Interviewer: The target is the 50S ribosomal protein L7ae-like protein from Clostridia: MLDELKNGRKTVGIKQSLKAVEAGTARLLFIAKDADEKVVGNLKVLAQNSSIEIVYVDTMKQLGKACGIEVGASAACLLK

The starting antibody Fv, numbered sequentially along each chain, is: VH: EVQLVQSGAEVKKPGSSVKVSCKASGGSLNFNLYSWVRQAPGQGLEWMGAILLLFDLTNYAQKFQGRVTITADESTSTAYMELSSLRSEDTAVYYCARLSLARPSPDYWGQGTLVTVSS VL: NFMLTQPHSVSESPGKTVTISCTRSSGSIQFNYVQWYQQRPGSAPTTVIYENNKRPSGVPDRFSGSIDSSSNSASLTISGLKTEDEADYYCQSYAGNVMKAVFGGGTKLTVL

Predicted starting complex, target first:
Amino acid sequence: MLDELKNGRKTVGIKQSLKAVEAGTARLLFIAKDADEKVVGNLKVLAQNSSIEIVYVDTMKQLGKACGIEVGASAACLLK
Amino acid sequence: EVQLVQSGAEVKKPGSSVKVSCKASGGSLNFNLYSWVRQAPGQGLEWMGAILLLFDLTNYAQKFQGRVTITADESTSTAYMELSSLRSEDTAVYYCARLSLARPSPDYWGQGTLVTVSS
Amino acid sequence: NFMLTQPHSVSESPGKTVTISCTRSSGSIQFNYVQWYQQRPGSAPTTVIYENNKRPSGVPDRFSGSIDSSSNSASLTISGLKTEDEADYYCQSYAGNVMKAVFGGGTKLTVL
């Protein structure tokens, strides 16, 4: 069964996810727990001060696979 | 419309375990969050934990950590909650709720499962 | 961890308007969605408001939800009260993670 995150409207990676949260176009934010805090820290703070819900995924590998990419992802968003 | 049907009432002895099922029919198959909430007689709603099927991610309330196990089977659209080392204080109605995270939607609740723990 | 505090009970006459409050003890209420559930005696809870102010299909428009960041609270407002509105009402929000829910203590609404 194909995952909605794999085939849905989404952003993948910190830069794209930050833009979506800033623009108010993000519905749901995924953050990998094993991502470097230097990489995800600003995104976490922004999302926590926005009307958006967060899911913490165990690993970047797991999140990357769910997004349909062959590398790890530190963050991803489902879009509105 | 999402309908959630839970397994039937159970009577258990202290120290045993109970496993309650929650089968969903209808609704989105993506990003399904199943939550378990209990309600002791005359008391409010108490969150026990949740599972997000997409990642098989679980999170449990600290009170139940070590005694509760939440699982799900995507192929049958069924979530399970198992509570071990039962005490009389665990007598409650146990509810499941399901939320699709893919878009704005309400939680849908099961009918509840009465678990009575008595000696 | 935070608490959601609701009045234990409220009452009002048929046809009038009631507001049930839900105050968050720490962290800002505006950053995590609030749900409201109705529970009639002997029945499972049902959702009457989700994502702060949205109504599920089939919930009358006399039910409304709102957020007030200055008082750090959410409110459920029921106008045109009917006797069938007599129930327990629970607010619920998230602790910075959608997989970590917090429930208010519940409010018994009596329609006299």
């Amino acid at each position: 069964m194909l995952d909605e995150l794999k085939n849905g409207r989404k952003t993948v990676g910190i830069k794209q996810s930050l833009k979506a949260v800033e623009a108010g176009t993000a519905r749901l934010l995924f953050i990998a727990k094993d991502a470097d805090e230097k990489v995800v820290g600003n995104l976490k703070v922004l999302a926590q001060n926005s009307s958006i819900e967060i899911v913490y995924v165990d690993t970047m590998k797991q999140l990357g696979k769910a997004c349909g990419i062959e590398v790890g992802a530190s963050a991803a968003c489902l879009l509105k | 419309e999402v309908q959630l049907v839970q397994s039937g009432a159970e009577v258990k002895k202290p120290g045993s375990s109970v496993k309650v099922s929650c089968k969903a029919s209808g609704g989105s198959l993506n990003f399904n969050l199943y939550s378990w909430v209990r309600q002791a007689p005359g008391q409010g709603l108490e969150w026990m934990g949740a599972i997000l099927l997409l990642f098989d991610l679980t999170n449990y309330a600290q009170k139940f950590q070590g005694r509760v196990t939440i699982t799900a089977d995507e192929s049958t659209s069924t979530a399970y909650m198992e509570l071990s080392s039962l005490r009389s204080e665990d007598t409650a109605v146990y509810y499941c709720a399901r939320l699709s995270l893919a878009r704005p939607s309400p939680d849908y609740w099961g009918q509840g499962t009465l678990v009575t723990v008595s000696s | 961890n935070f608490m959601l505090t609701q009045p234990h009970s409220v009452s009002e006459s048929p046809g009038k308007t009631v507001t049930i409050s839900c105050t968050r003890s720490s962290g800002s209420i505006q950053f995590n969605y609030v749900q409201w559930y109705q529970q009639r005696p002997g029945s499972a809870p049902t959702t009457v408001i989700y994502e702060n102010n949205k109504r599920p299909s089939g919930v009358p428009d006399r039910f409304s939800g709102s957020i007030d960041s200055s008082s750090n609270s959410a409110s459920l407002t029921i106008s045109g009260l009917k006797t069938e509105d007599e129930a327990d009402y629970y607010c619920q929000s998230y602790a910075g993670n959608v997989m970590k829910a917090v429930f208010g203590g519940g409010t018994k609404l009596t329609v006299l």

Designer: Every structure and outcome here is predicted from a modelled interface, not measured.

Interviewer: What happens with VH Asn30Tyr and Phe55Glu together?

Designer: Asn30 grazes target Leu2, Asp3 and Glu4. Phe55 nestles among target Phe30, Val57, Gln62, Leu63 and Ala66, and its backbone hydrogen-bonds to Gln62. The variant ranks lower than the start. It has no reliable pose, but a carboxylate probably suits that largely nonpolar patch poorly. Either substitution could contribute.

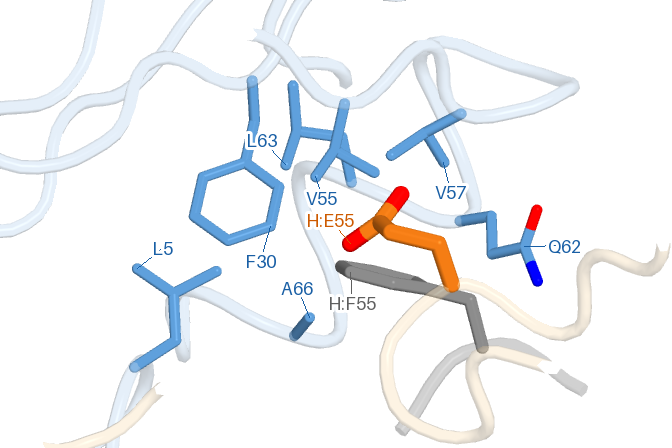
VH Phe55Glu is overlaid on the incumbent's pose near target Phe30, Val57 and Leu63, with the old side chain gray, the new orange and target residues blue. Each close-up shows one of several predicted models, with close polar atoms joined by dashes; the text counts only contacts that most of the models share.

Interviewer: And VH Pro104Asp with VL Asn97Ser?

Designer: Pro104 rests against target Arg27, and Asn97 against target Tyr56. The pair underperforms in silico. The new contacts are uncertain, but any attraction between aspartate and Arg27 seems insufficient to offset the costs.

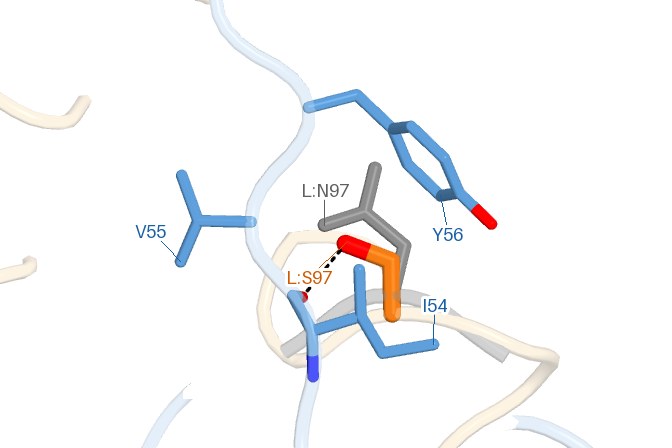
VL Asn97Ser is shown with target Ile54, Val55 and Tyr56.

Interviewer: What about VL Val98Glu?

Designer: Val98 shares a backbone-to-backbone hydrogen bond with target Ile54. The predicted effect is negative. Glutamate could keep that bond, so repulsion from nearby target Glu53 is a possible cause, though no dependable structure confirms it.

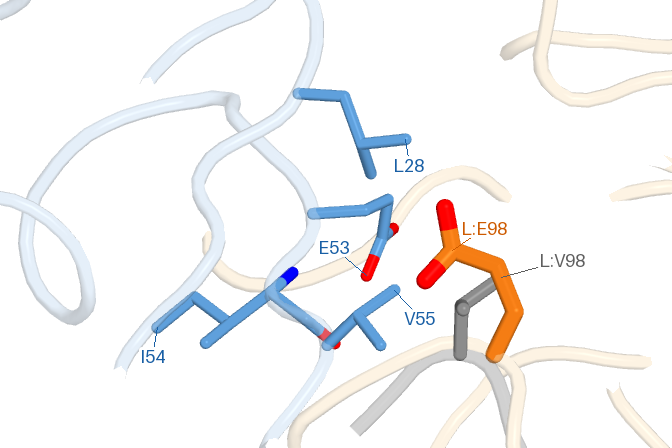
VL Val98Glu is overlaid on the incumbent's pose beside target Glu53 and Ile54.

Interviewer: How do VL Gln30Gly and Phe31Arg fare?

Designer: Gln30 hydrogen-bonds through its backbone to target Ser51, while Phe31 lies across target Gln48, Asn49 and Ser50. Together they are expected to hurt. The geometry is unresolved, but trading a flat ring for a flexible, charged chain may cost packing.

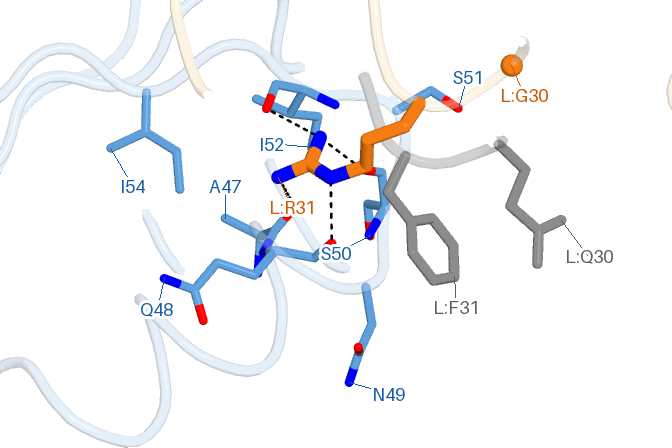
VL Gln30Gly and Phe31Arg appear with target Gln48 through Ser51.

Interviewer: And VH Arg103Tyr?

Designer: The backbone of Arg103 hydrogen-bonds to target Arg27. Tyrosine ranks lower. A backbone contact doesn't explain that preference, and the variant cannot be placed confidently.

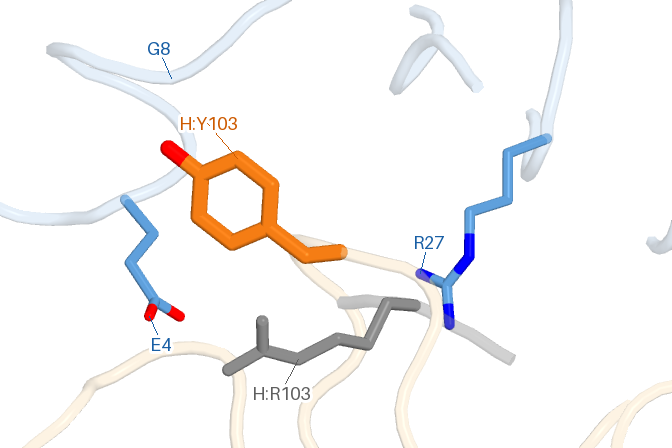
VH Arg103Tyr is shown with target Glu4, Gly8 and Arg27.

Interviewer: Suppose VH Pro104Asp is paired with VL Phe31Arg?

Designer: That replaces the proline against target Arg27 and the ring over target Gln48 to Ser50. This combination underperforms in silico, without a trustworthy pose. Lost packing is plausible at either site, but neither substitution is isolated.

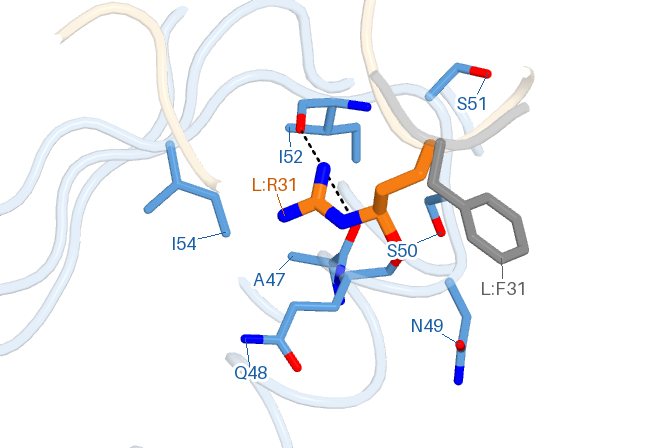
VL Phe31Arg appears beside target Gln48, Asn49 and Ser50.

Interviewer: What does VL Asn97Ser do alone?

Designer: Asn97 leans on target Tyr56, and shortening it has a negative predicted effect. Serine may not reach the ring, although its placement is unknown. This could also account for some of the earlier result with VH Pro104Asp.

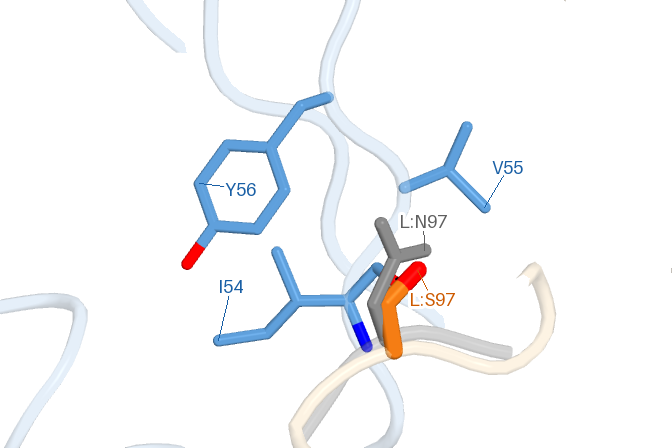
VL Asn97Ser is drawn near target Ile54 through Tyr56.

Interviewer: And VH Ser100Trp?

Designer: Ser100, in CDR-H3, has no persistent target contact. The variant ranks lower. No contacts explain why; perhaps the bulky indole distorts the loop.

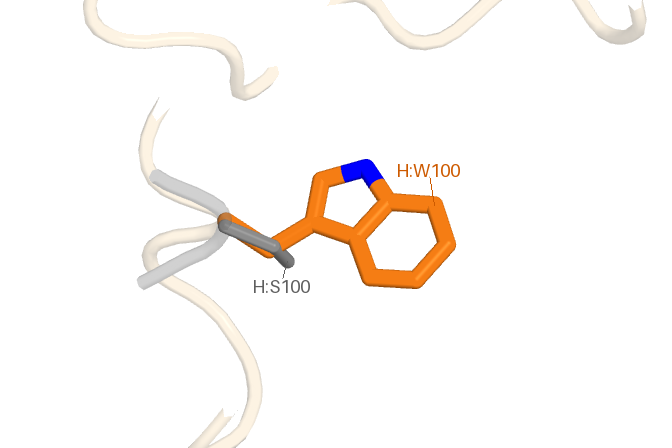
VH Ser100Trp is shown with no target residue close enough to draw.

Interviewer: What about VH Leu54Asp?

Designer: Leu54, in CDR-H2, also lacks a stable contact. Aspartate is expected to hurt. Without a reliable pose, I can only suggest that charge is unwelcome beside the nonpolar patch engaged by VH Phe55.

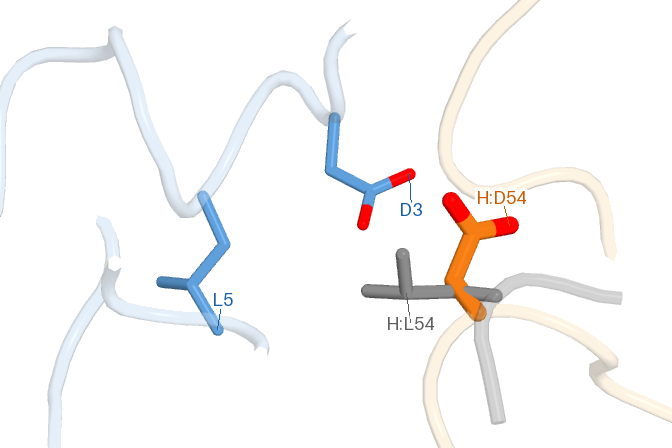
VH Leu54Asp is overlaid on the incumbent's pose near target Asp3 and Leu5.

Interviewer: And VH Leu29Ile with VL Asn97Ser?

Designer: Leu29 makes no consistent contact, while Asn97 touches target Tyr56. The pair underperforms in silico, so the start remains the incumbent. Its contacts are uncertain, and since Asn97Ser ranks lower alone, this says little about isoleucine.

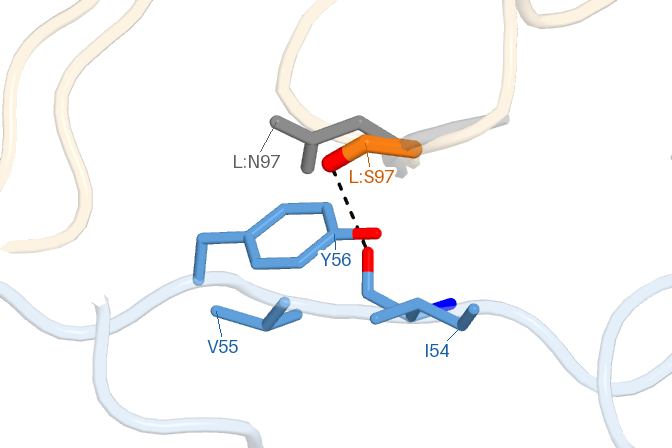
VL Asn97Ser appears alongside target Ile54, Val55 and Tyr56.

Interviewer: How does VH Leu99Arg fare?

Designer: Leu99 sits in CDR-H3 with no lasting target contact. The variant ranks far higher and becomes the incumbent. Arg99 forms a salt bridge with target Glu53. That apparently outweighs two like-charge approaches: Arg99 near target Arg27, and VL Glu51 near Glu53. It also comes at the expense of Glu53's hydrogen bonds with VL Asn32 and the VL Tyr33 backbone, and its packing with VL Tyr94. One well-placed charge may be worth several neutral contacts.

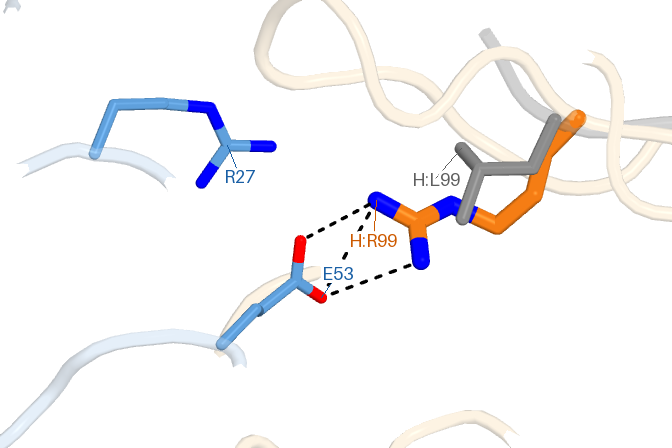
VH Leu99Arg is shown with target Arg27 and Glu53.

Interviewer: With Arg99 carried forward, what does VH Leu101Phe do?

Designer: Leu101 sits against target Leu28. The predicted effect is strongly negative. Phenylalanine still touches Leu28 and adds a backbone hydrogen bond to target Arg27, but the incumbent's salt bridge between VH Arg103 and target Glu4 disappears. The larger ring may shift the loop unfavorably.

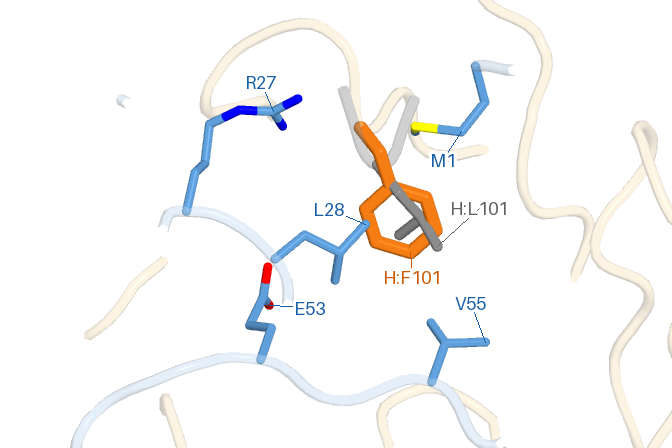
VH Leu101Phe appears among target Arg27, Leu28, Glu53 and Val55.

Interviewer: And VH Leu52Gly with VL Tyr33Phe?

Designer: Leu52 contacts target Val55. Tyr33 lies against target Ser51 and Glu53, hydrogen-bonding to the Ser51 backbone. This variant ranks far lower and has no dependable pose. Glycine removes a nonpolar side chain and phenylalanine removes the bonding hydroxyl, so either loss could matter.

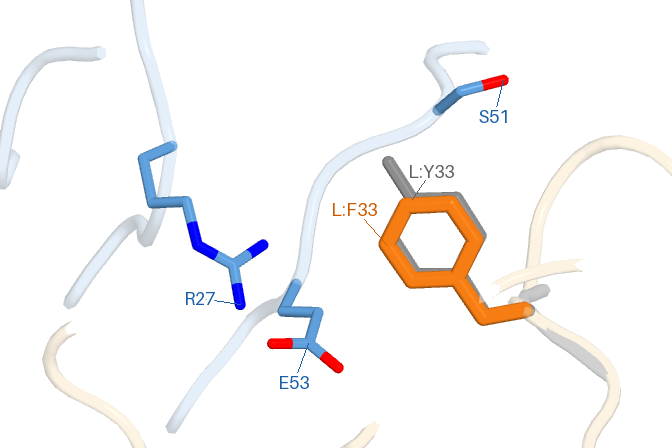
VL Tyr33Phe is overlaid on the incumbent's pose near target Arg27, Ser51 and Glu53.

Interviewer: What about VH Phe55Pro?

Designer: Phe55 still covers target Phe30, Val57, Gln62, Leu63 and Ala66, with its backbone bond to Gln62. Proline underperforms in silico by a wide margin. Its contacts are unresolved, but like glutamate it probably cannot replace the ring's packing, and it may also bend CDR-H2.

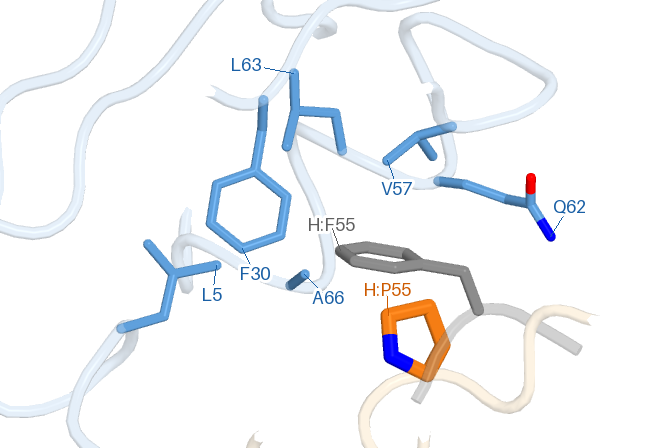
VH Phe55Pro is shown with target Phe30, Val57, Gln62, Leu63 and Ala66.

Interviewer: And VH Leu29Ser with VL Gln30Gly?

Designer: Leu29 now brushes target Met1, and Gln30 has its backbone bond to target Ser51. The pair outperforms the incumbent in silico, and both are kept. Ser29 grazes target Leu2, while Gly30 preserves the bond, which needs no side chain. VH Leu54 moves from target Leu2 to Phe30, and VL Phe31 from target Asn49 to Gln48. That repacking may explain the gain, though neither substitution can take sole credit.

The salt bridge from VH Arg103 to target Glu4 disappears here too, so its loss alone probably doesn't explain Leu101Phe. Glycine's acceptance also casts suspicion on VL Phe31Arg in their earlier pairing.

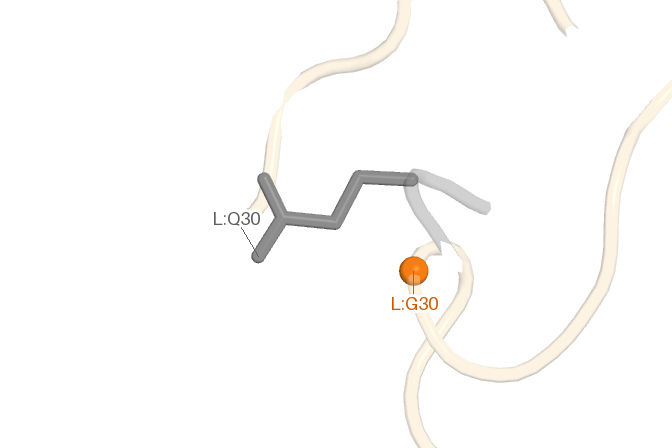
VL Gln30Gly is shown with no target residue near enough to draw.

Interviewer: What does VH Phe31Leu do on that background?

Designer: Phe31 touches target Asp3, Leu5, Leu28 and Leu78. Leucine is expected to help and is carried forward. It settles against target Glu4 and Phe30. Meanwhile VH Ser28 meets target Met1, and VH Ser28 and Asn30 form backbone-to-backbone hydrogen bonds with target Leu2. The smaller side chain plausibly lets CDR-H1 pair with the target's N-terminus.

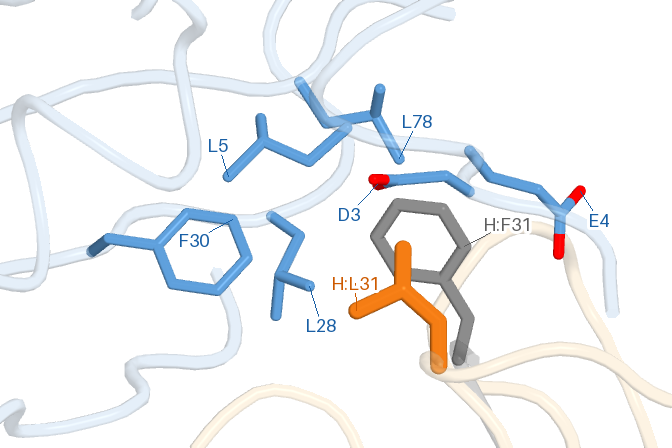
VH Phe31Leu appears with target Asp3, Glu4, Leu5, Leu28, Phe30 and Leu78.

Interviewer: Which design ranks highest overall?

Designer: The one with VH Leu29Ser, Phe31Leu and Leu99Arg plus VL Gln30Gly. It ranks far higher than the start and has a confidently modelled interface: VH: EVQLVQSGAEVKKPGSSVKVSCKASGGSSNLNLYSWVRQAPGQGLEWMGAILLLFDLTNYAQKFQGRVTITADESTSTAYMELSSLRSEDTAVYYCARRSLARPSPDYWGQGTLVTVSS VL: NFMLTQPHSVSESPGKTVTISCTRSSGSIGFNYVQWYQQRPGSAPTTVIYENNKRPSGVPDRFSGSIDSSSNSASLTISGLKTEDEADYYCQSYAGNVMKAVFGGGTKLTVL

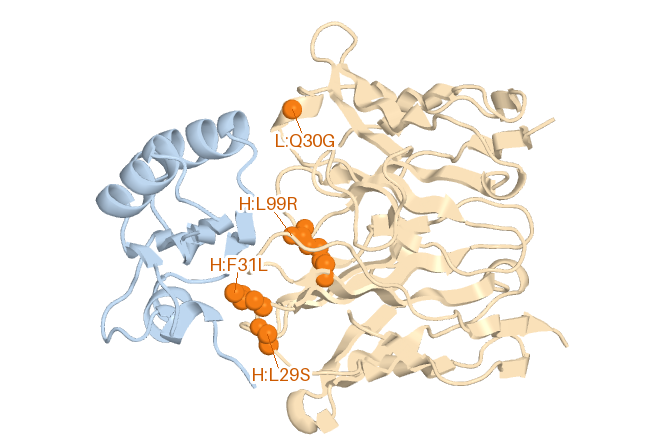
The final complex shows the target in pale blue and the binder in pale orange, with side chains that differ from the start as orange spheres.

Interviewer: What does this target want from a binder?

Designer: The predictions favor arginine at VH 99, paired with target Glu53, alongside the salt bridge from VL Glu51 to target Arg27. They also favor nonpolar side chains of fitting size: VH Phe55 on the patch around target Phe30 and Leu63, with leucines at VH 31, 54 and 101. At 31 and 101, leucine ranks higher than phenylalanine. VL Asn97 is preferred to serine against target Tyr56, and VH Arg103 to tyrosine. Backbone hydrogen bonds to target Leu2, Ser51 and Ile54 round out the modelled interface.

VH Leu52 and Pro104 and VL Phe31 and Tyr33 look worth keeping, though that evidence comes only from paired substitutions. The predictions argue against acidic residues at VH 54 or VL 98, tryptophan at VH 100, and removing the ring at VH 55.